# Nanobody mutations against a Fagaceae cystatin

A tyrosine on the helix of a cystatin domain-containing protein from Fagaceae sits where the CDR1 and CDR3 loops of a nanobody both reach it. All structures and binding effects here are computed, not measured, and reflect a prediction model's assessment of the interface.

Target: MKSKKCLYLLTLLILSLYATAMGGRHGVLDEEGEWQPIKNITDPYIKVLGEVSVYYYNNRTSSHLSFVKVLNGDTHGHYYDDYYYRLALEAQDSGLTKKYQAIVLERRYAYFRNLTSFTPL

Starting nanobody: EVQLVESGGGLVQAGGSLRLSCAASGFTVEYAVMGWYRQAPGKQRVVVASILGGVRTNYPDSVKGRFTISRDNAKNTVYLQMNSLKPEDTAVYYCAKYEYFGGVKEYHWGQGTQVTVSS

Predicted starting complex, target first:
Amino acid sequence: MKSKKCLYLLTLLILSLYATAMGGRHGVLDEEGEWQPIKNITDPYIKVLGEVSVYYYNNRTSSHLSFVKVLNGDTHGHYYDDYYYRLALEAQDSGLTKKYQAIVLERRYAYFRNLTSFTPL
Amino acid sequence: EVQLVESGGGLVQAGGSLRLSCAASGFTVEYAVMGWYRQAPGKQRVVVASILGGVRTNYPDSVKGRFTISRDNAKNTVYLQMNSLKPEDTAVYYCAKYEYFGGVKEYHWGQGTQVTVSS
């Protein structure tokens, strides 16, 4: 079997064994059930996720929010499974800055990303 | 294996335009956070533009309105249109696939293409 998923999972296993030999995982994966804070909230990747959350919400609801910035966030899950970003962000609604929570699911092995929740704070 | 091949750099007079191309293989650009980065001599490599889905962002103020990132999914290629070029835009330009997981950054870089803007 030479599926991308199978090769990907084998790579993850090797990396996990390597990380264990090096004294455990350093901030890459967390234990199931806990959310981990995003240390660098201004990272370009986090900004892209915040902007795409607003973009998807606008398209889904025919709204016209204008992204401002990500305030804070955390992540939950495992790199090679369902991985969640929970972001608190600001966006302008008709010129008024309001706060929202976005939850983004990533499945890297499946090239999949989805906004699963977008709600006022 | 992820491979990125930049092209379209060169020497151009101030006020001119260039279009950079980044041909990707080993993954689908549509589902990745793709970006253009530049590195001027003696400086750090910095993001110039990012694209994901219908979002084009992370333009520094110095290039906003002049540079546009775009994507052709059928060709698995990302572009940077650079208009109204200034000598300050002189740099090596890199295409990258950018991943961020648990605070760990991972870049897959191309080889870079030189852009030189003369007065």

Numbering is sequential along each chain, not an antibody scheme. Each variant adds one mutation to the template, the best nanobody so far.

## Phenylalanine 101 to valine

Q: Can valine replace this CDR3 ring?

A: The modelled interaction gets much weaker. Phe101 nestles among the target's Val28, Leu29, His78, Tyr79, Tyr83 and Arg108. Valine is probably too short to span them, and the variant cannot be reliably placed.

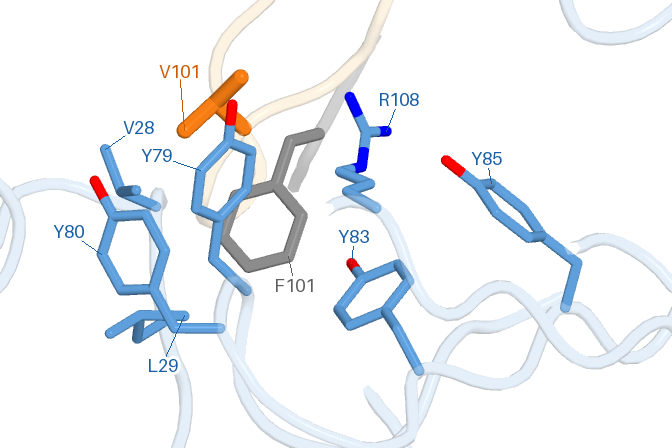
Phenylalanine 101 (gray) to valine (orange), overlaid on the template's pose, with target residues including Tyr79, Tyr83 and Arg108 in blue. Here and below, any dashes link polar atoms that lie close in one sampled model; some don't hold up in repeat predictions, and the text doesn't count them.

## Tyrosine 100 to aspartate

Q: How does an acid fare next door?

A: A large loss is predicted, with no dependable pose. Tyr100 lies against the target's Asp43, Tyr45 and Ile46. Aspartate gives up the ring and may repel Asp43.

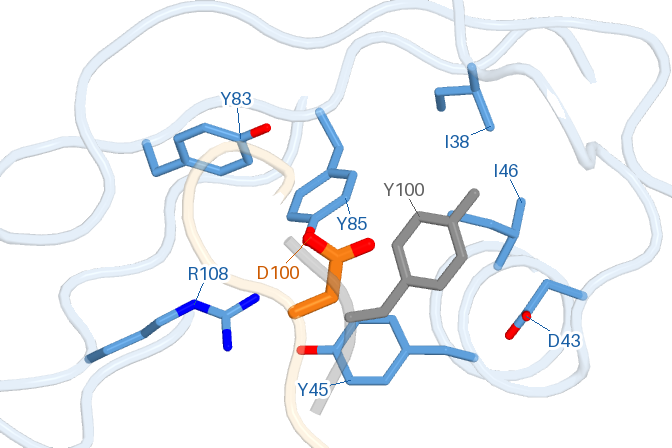
Tyrosine 100 to aspartate, overlaid near target Asp43, Tyr45 and Ile46.

## Leucine 52 to phenylalanine

Q: Does a ring suit this CDR2 position?

A: The modelled interaction weakens. Both side chains meet the target's Val48, Val52 and Arg113, so the contacts alone do not explain it.

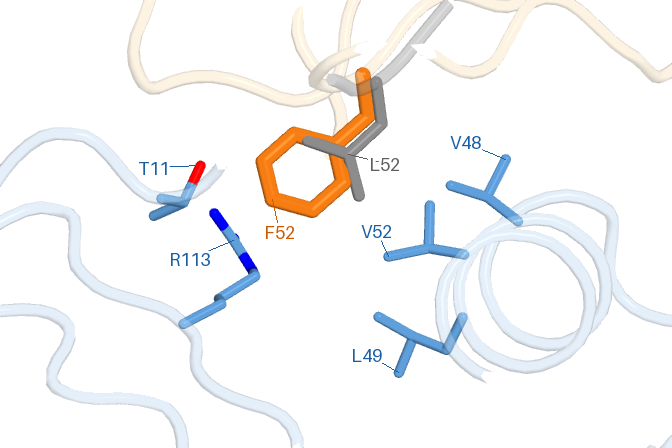
Leucine 52 to phenylalanine, beside target Val48, Val52 and Arg113.

## Glycine 26 to leucine

Q: What does adding a side chain in CDR1 do?

A: Predicted binding is essentially unchanged, and the template stays. Leucine, like glycine, only grazes the target's Tyr111.

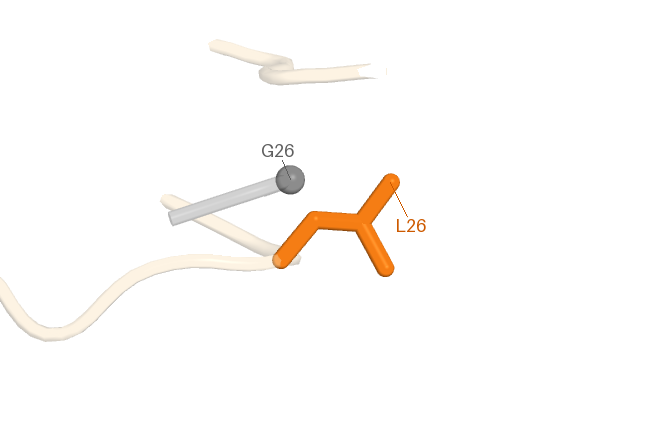
Glycine 26 to leucine, with no target residue near enough to draw.

## Asparagine 58 to histidine

Q: Can histidine stand in for this CDR2 amide?

A: The predicted loss is large. Asn58 rests on the target's Pro44 and hydrogen-bonds to its backbone. The variant's pose is uncertain, perhaps because a bulkier ring cannot reproduce that geometry.

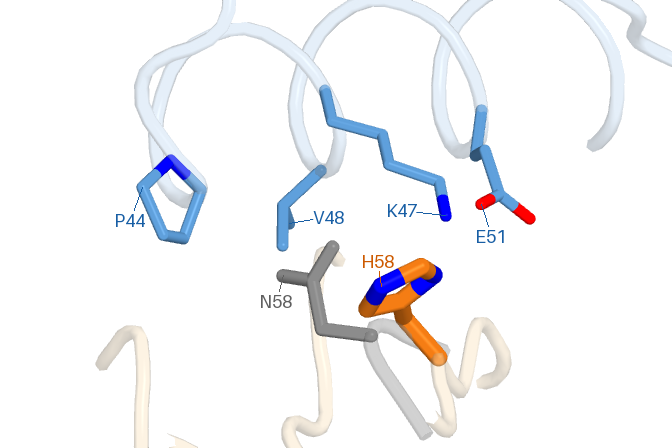
Asparagine 58 to histidine, overlaid near target Pro44 and Lys47.

## Phenylalanine 101 to isoleucine

Q: What about a branched side chain larger than valine?

A: Again the modelled interaction is far weaker, with no trustworthy pose. The patch around the target's His78, Tyr79 and Tyr83 seems to need a broad, flat ring beyond simple hydrophobicity.

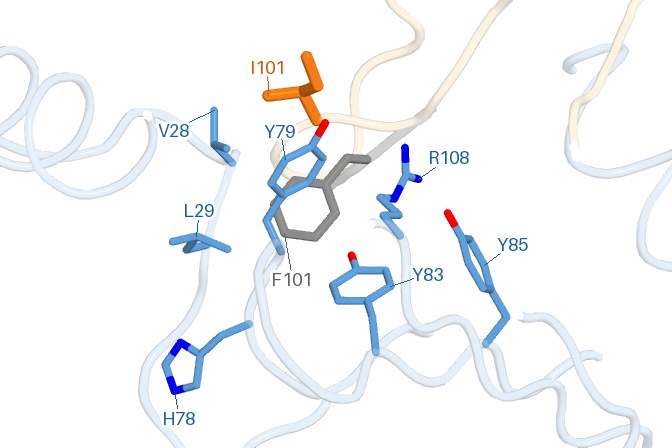
Phenylalanine 101 to isoleucine, overlaid near target His78, Tyr79 and Tyr83.

## Lysine 105 to serine

Q: What if a small hydroxyl replaces this CDR3 charge?

A: The result is a predicted gain, and Ser105 enters the template. A salt bridge to the target's Asp43 becomes a hydrogen bond. Meanwhile, binder Tyr98 leaves Asp43 and meets target Pro44, and binder Tyr100 settles against target Tyr85. This repacking may outweigh the lost charge pair.

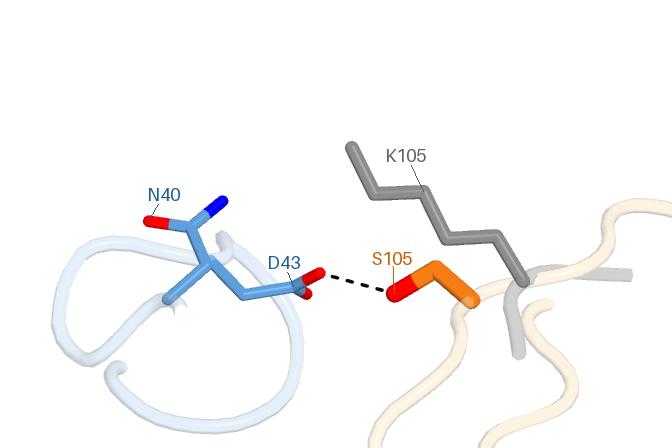
Lysine 105 to serine, beside target Asn40 and Asp43.

## Asparagine 58 to glutamine

Q: Does the amide's reach matter?

A: Lengthening it weakens the modelled interaction. Gln58 loses the hydrogen bond and packing with target Pro44 and merely brushes Lys47, while binder Thr57 parts from target Val48. The extra carbon probably misplaces the amide.

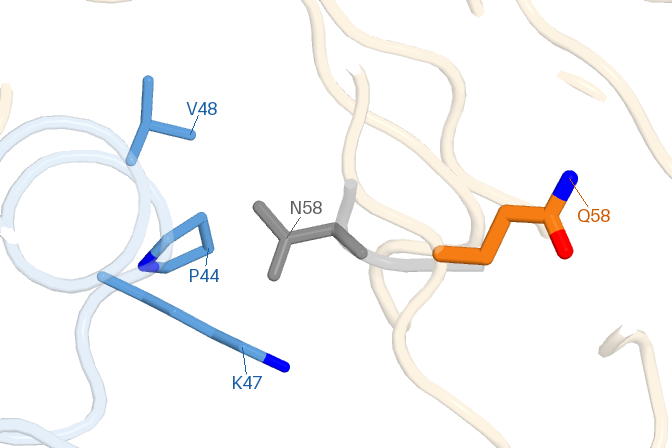
Asparagine 58 to glutamine, beside target Pro44, Lys47 and Val48.

## Glycine 54 to histidine

Q: What follows from a ring in place of this CDR2 glycine?

A: The prediction holds about level, so the template keeps glycine. Histidine leans on the target's Tyr55, which glycine hardly reaches, but an added contact need not bring a benefit.

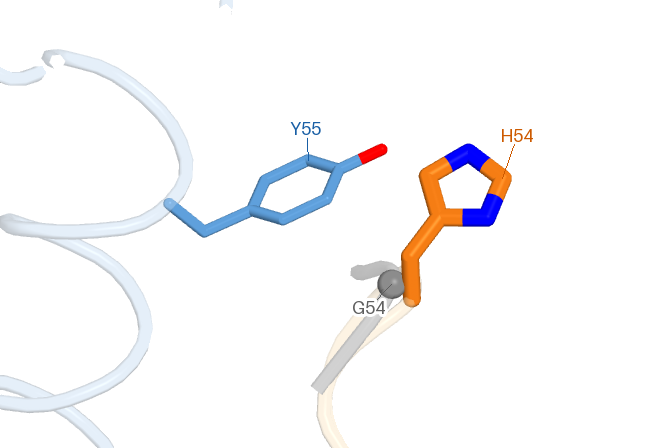
Glycine 54 to histidine, beside target Tyr55.

## Tyrosine 100 to isoleucine

Q: Can an aliphatic side chain serve here?

A: A loss is predicted. Isoleucine keeps packing against the target's Tyr45 and Tyr85 and adds Ile38, but loses Asp43, Ile46 and the backbone hydrogen bond to Tyr85. New contacts from binder Thr28 and Gly103 apparently fail to compensate.

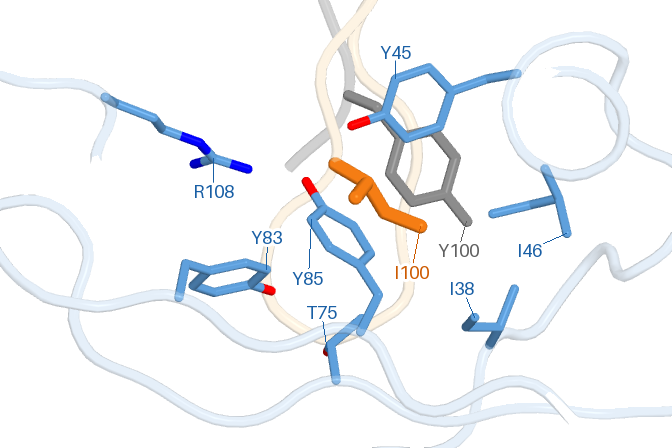
Tyrosine 100 to isoleucine, among target Ile38, Tyr45 and Tyr85.

## Glycine 103 to valine

Q: How does CDR3 respond to branching here?

A: The modelled interaction weakens sharply, and the pose moves. Glycine skims the target's Tyr83, whereas valine meets Leu15. Despite new contacts elsewhere, CDR2 loses some helix packing and its hydrogen bond to target Pro44. The loop may need glycine's flexibility or small size.

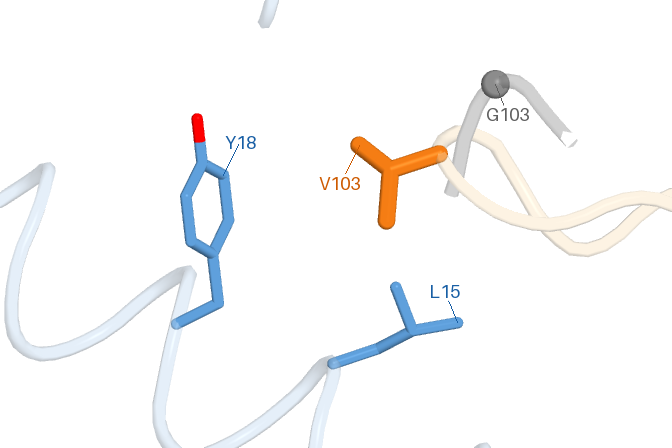
Glycine 103 to valine, with the template laid onto the new pose near target Leu15 and Tyr18.

## Leucine 52 to phenylalanine, with Ser105

Q: How does this mutation fare in the current template?

A: This time the predicted loss is large. Phenylalanine retains the target's Val48, Val52 and Arg113 and adds Tyr45. The ring may fit awkwardly, though the contacts give no clear cause.

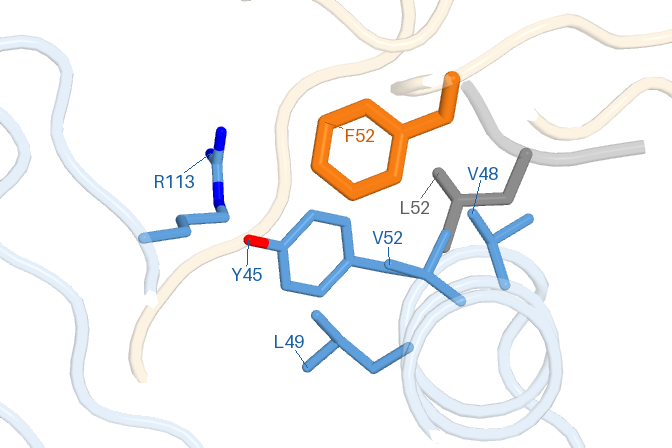
Leucine 52 to phenylalanine, beside target Tyr45, Val48, Val52 and Arg113.

## Tyrosine 98 to methionine

Q: Can a flexible chain replace this CDR3 ring?

A: The modelled interaction gets stronger, and Met98 is carried forward. Both residues cover the target's Pro44 and Tyr45, while binder Phe101 loses touch with target His78. These contacts do not explain the gain, though methionine may mould better to the helix.

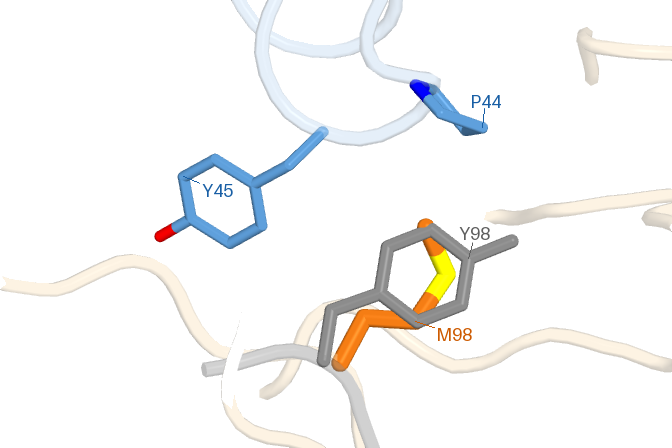
Tyrosine 98 to methionine, beside target Pro44 and Tyr45.

## Leucine 52 to threonine

Q: What about a smaller, more polar residue here?

A: Predicted binding falls steeply, leaving the pose unresolved. Threonine probably cannot cover the target's hydrophobic Val48 and Val52 as leucine does.

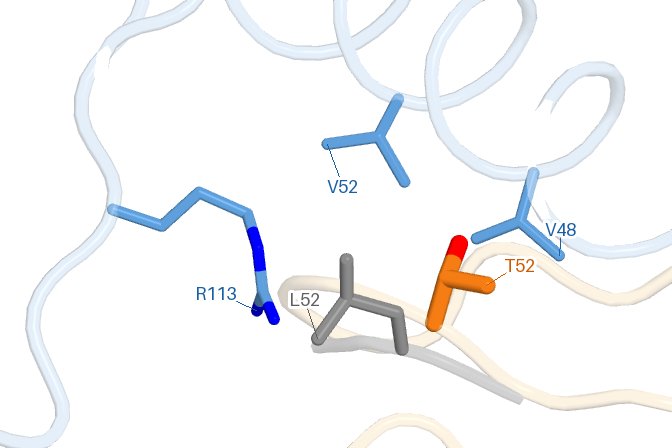
Leucine 52 to threonine, overlaid near target Val48, Val52 and Arg113.

## Valine 55 to glycine

Q: What happens without this CDR2 side chain?

A: A large predicted loss follows, with no reliable placement. Val55 sits against Glu51, Val52 and Tyr55 on the target's helix. Glycine removes that packing surface and may also loosen the loop.

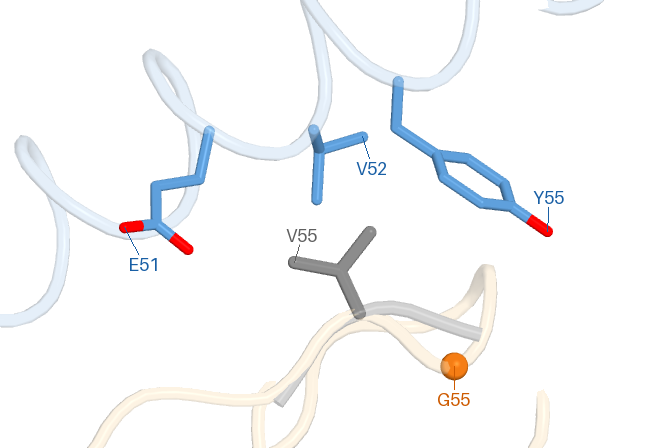
Valine 55 to glycine, overlaid near target Glu51, Val52 and Tyr55.

## Asparagine 58 to arginine

Q: Does a long, positive side chain suit this position?

A: The modelled interaction becomes much weaker. Arginine loses the bond to target Pro44 and approaches target Lys47, which probably repels it. The nanobody shifts, separating its Val47 from target Pro44 and its Thr57 from target Val48.

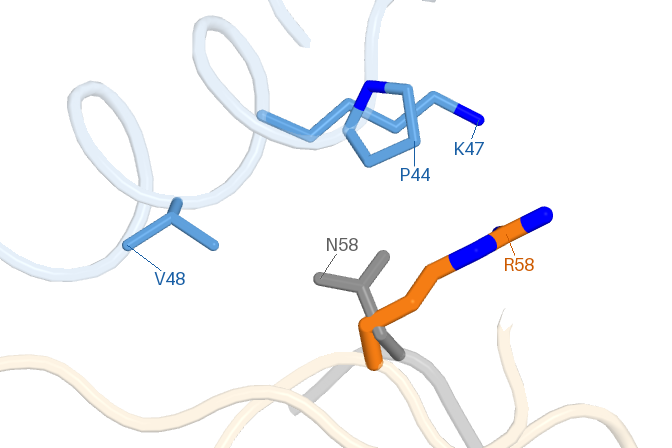
Asparagine 58 to arginine, beside target Pro44, Lys47 and Val48.

## Serine 105 to tyrosine

Q: What if this hydroxyl sits on a ring?

A: A gain is predicted, and Tyr105 joins the template. Serine hydrogen-bonds to the target's Asp43. Tyrosine instead bonds to the backbone of target Lys39 and Asn40, and lies against both, along with Asp43, Tyr45 and Ile46. Pairing broad packing with a polar anchor probably helps. Binder Tyr100 also trades packing on target Ile46 and Tyr85 for Ile38 and a bond to the Lys39 backbone, while binder Thr28 meets target Tyr111.

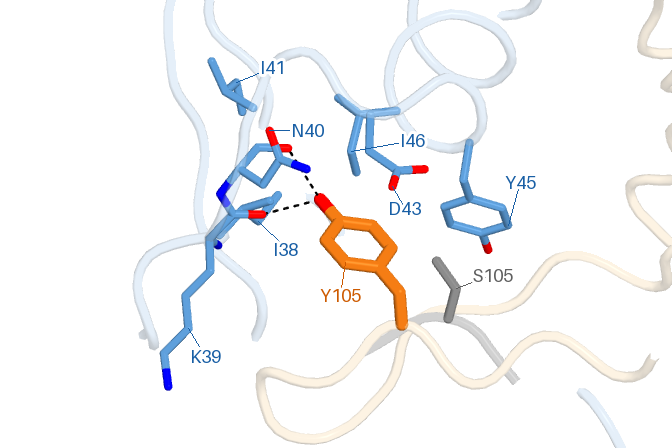
Serine 105 to tyrosine, among target Lys39, Asn40, Asp43, Tyr45 and Ile46.

## What this target wants

The best design carries tyrosine 98 to methionine and lysine 105 to tyrosine, and its modelled interaction is far stronger than the starting nanobody's.

Final nanobody: EVQLVESGGGLVQAGGSLRLSCAASGFTVEYAVMGWYRQAPGKQRVVVASILGGVRTNYPDSVKGRFTISRDNAKNTVYLQMNSLKPEDTAVYYCAKMEYFGGVYEYHWGQGTQVTVSS

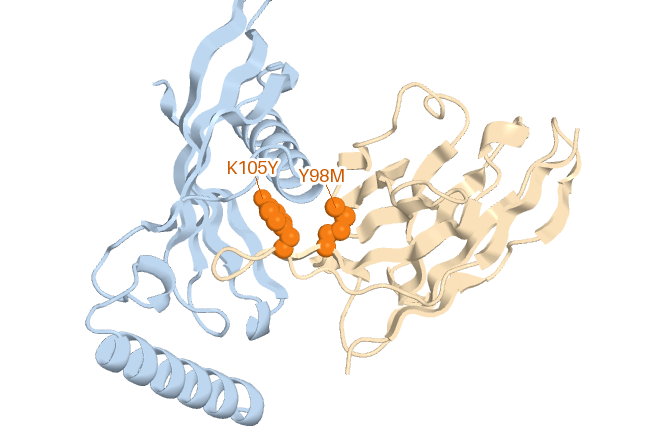
The final complex, with the target pale blue, the nanobody pale orange, and its Met98 and Tyr105 as orange spheres.

In CDR3, the predictions favor aromatic rings at Tyr100, Phe101 and Tyr105. The tyrosines reach the start of the target's helix and the loop before it, while the phenylalanine fills the patch around target Tyr79 and Tyr83. Flexible methionine is preferred to tyrosine at 98, and glycine to valine at 103.

In CDR2, they favor medium-sized aliphatic side chains, Leu52 and Val55, against the helix, and the short amide of Asn58 at the backbone of target Pro44. The mutations at binder positions 26 and 54 make little predicted difference.

The predictions argue against removing the rings at 100 or 101, putting a bulky ring or a small polar residue at 52, stripping the side chain from 55, or enlarging 58. They also disfavor placing like charges beside the target's Asp43 or Lys47.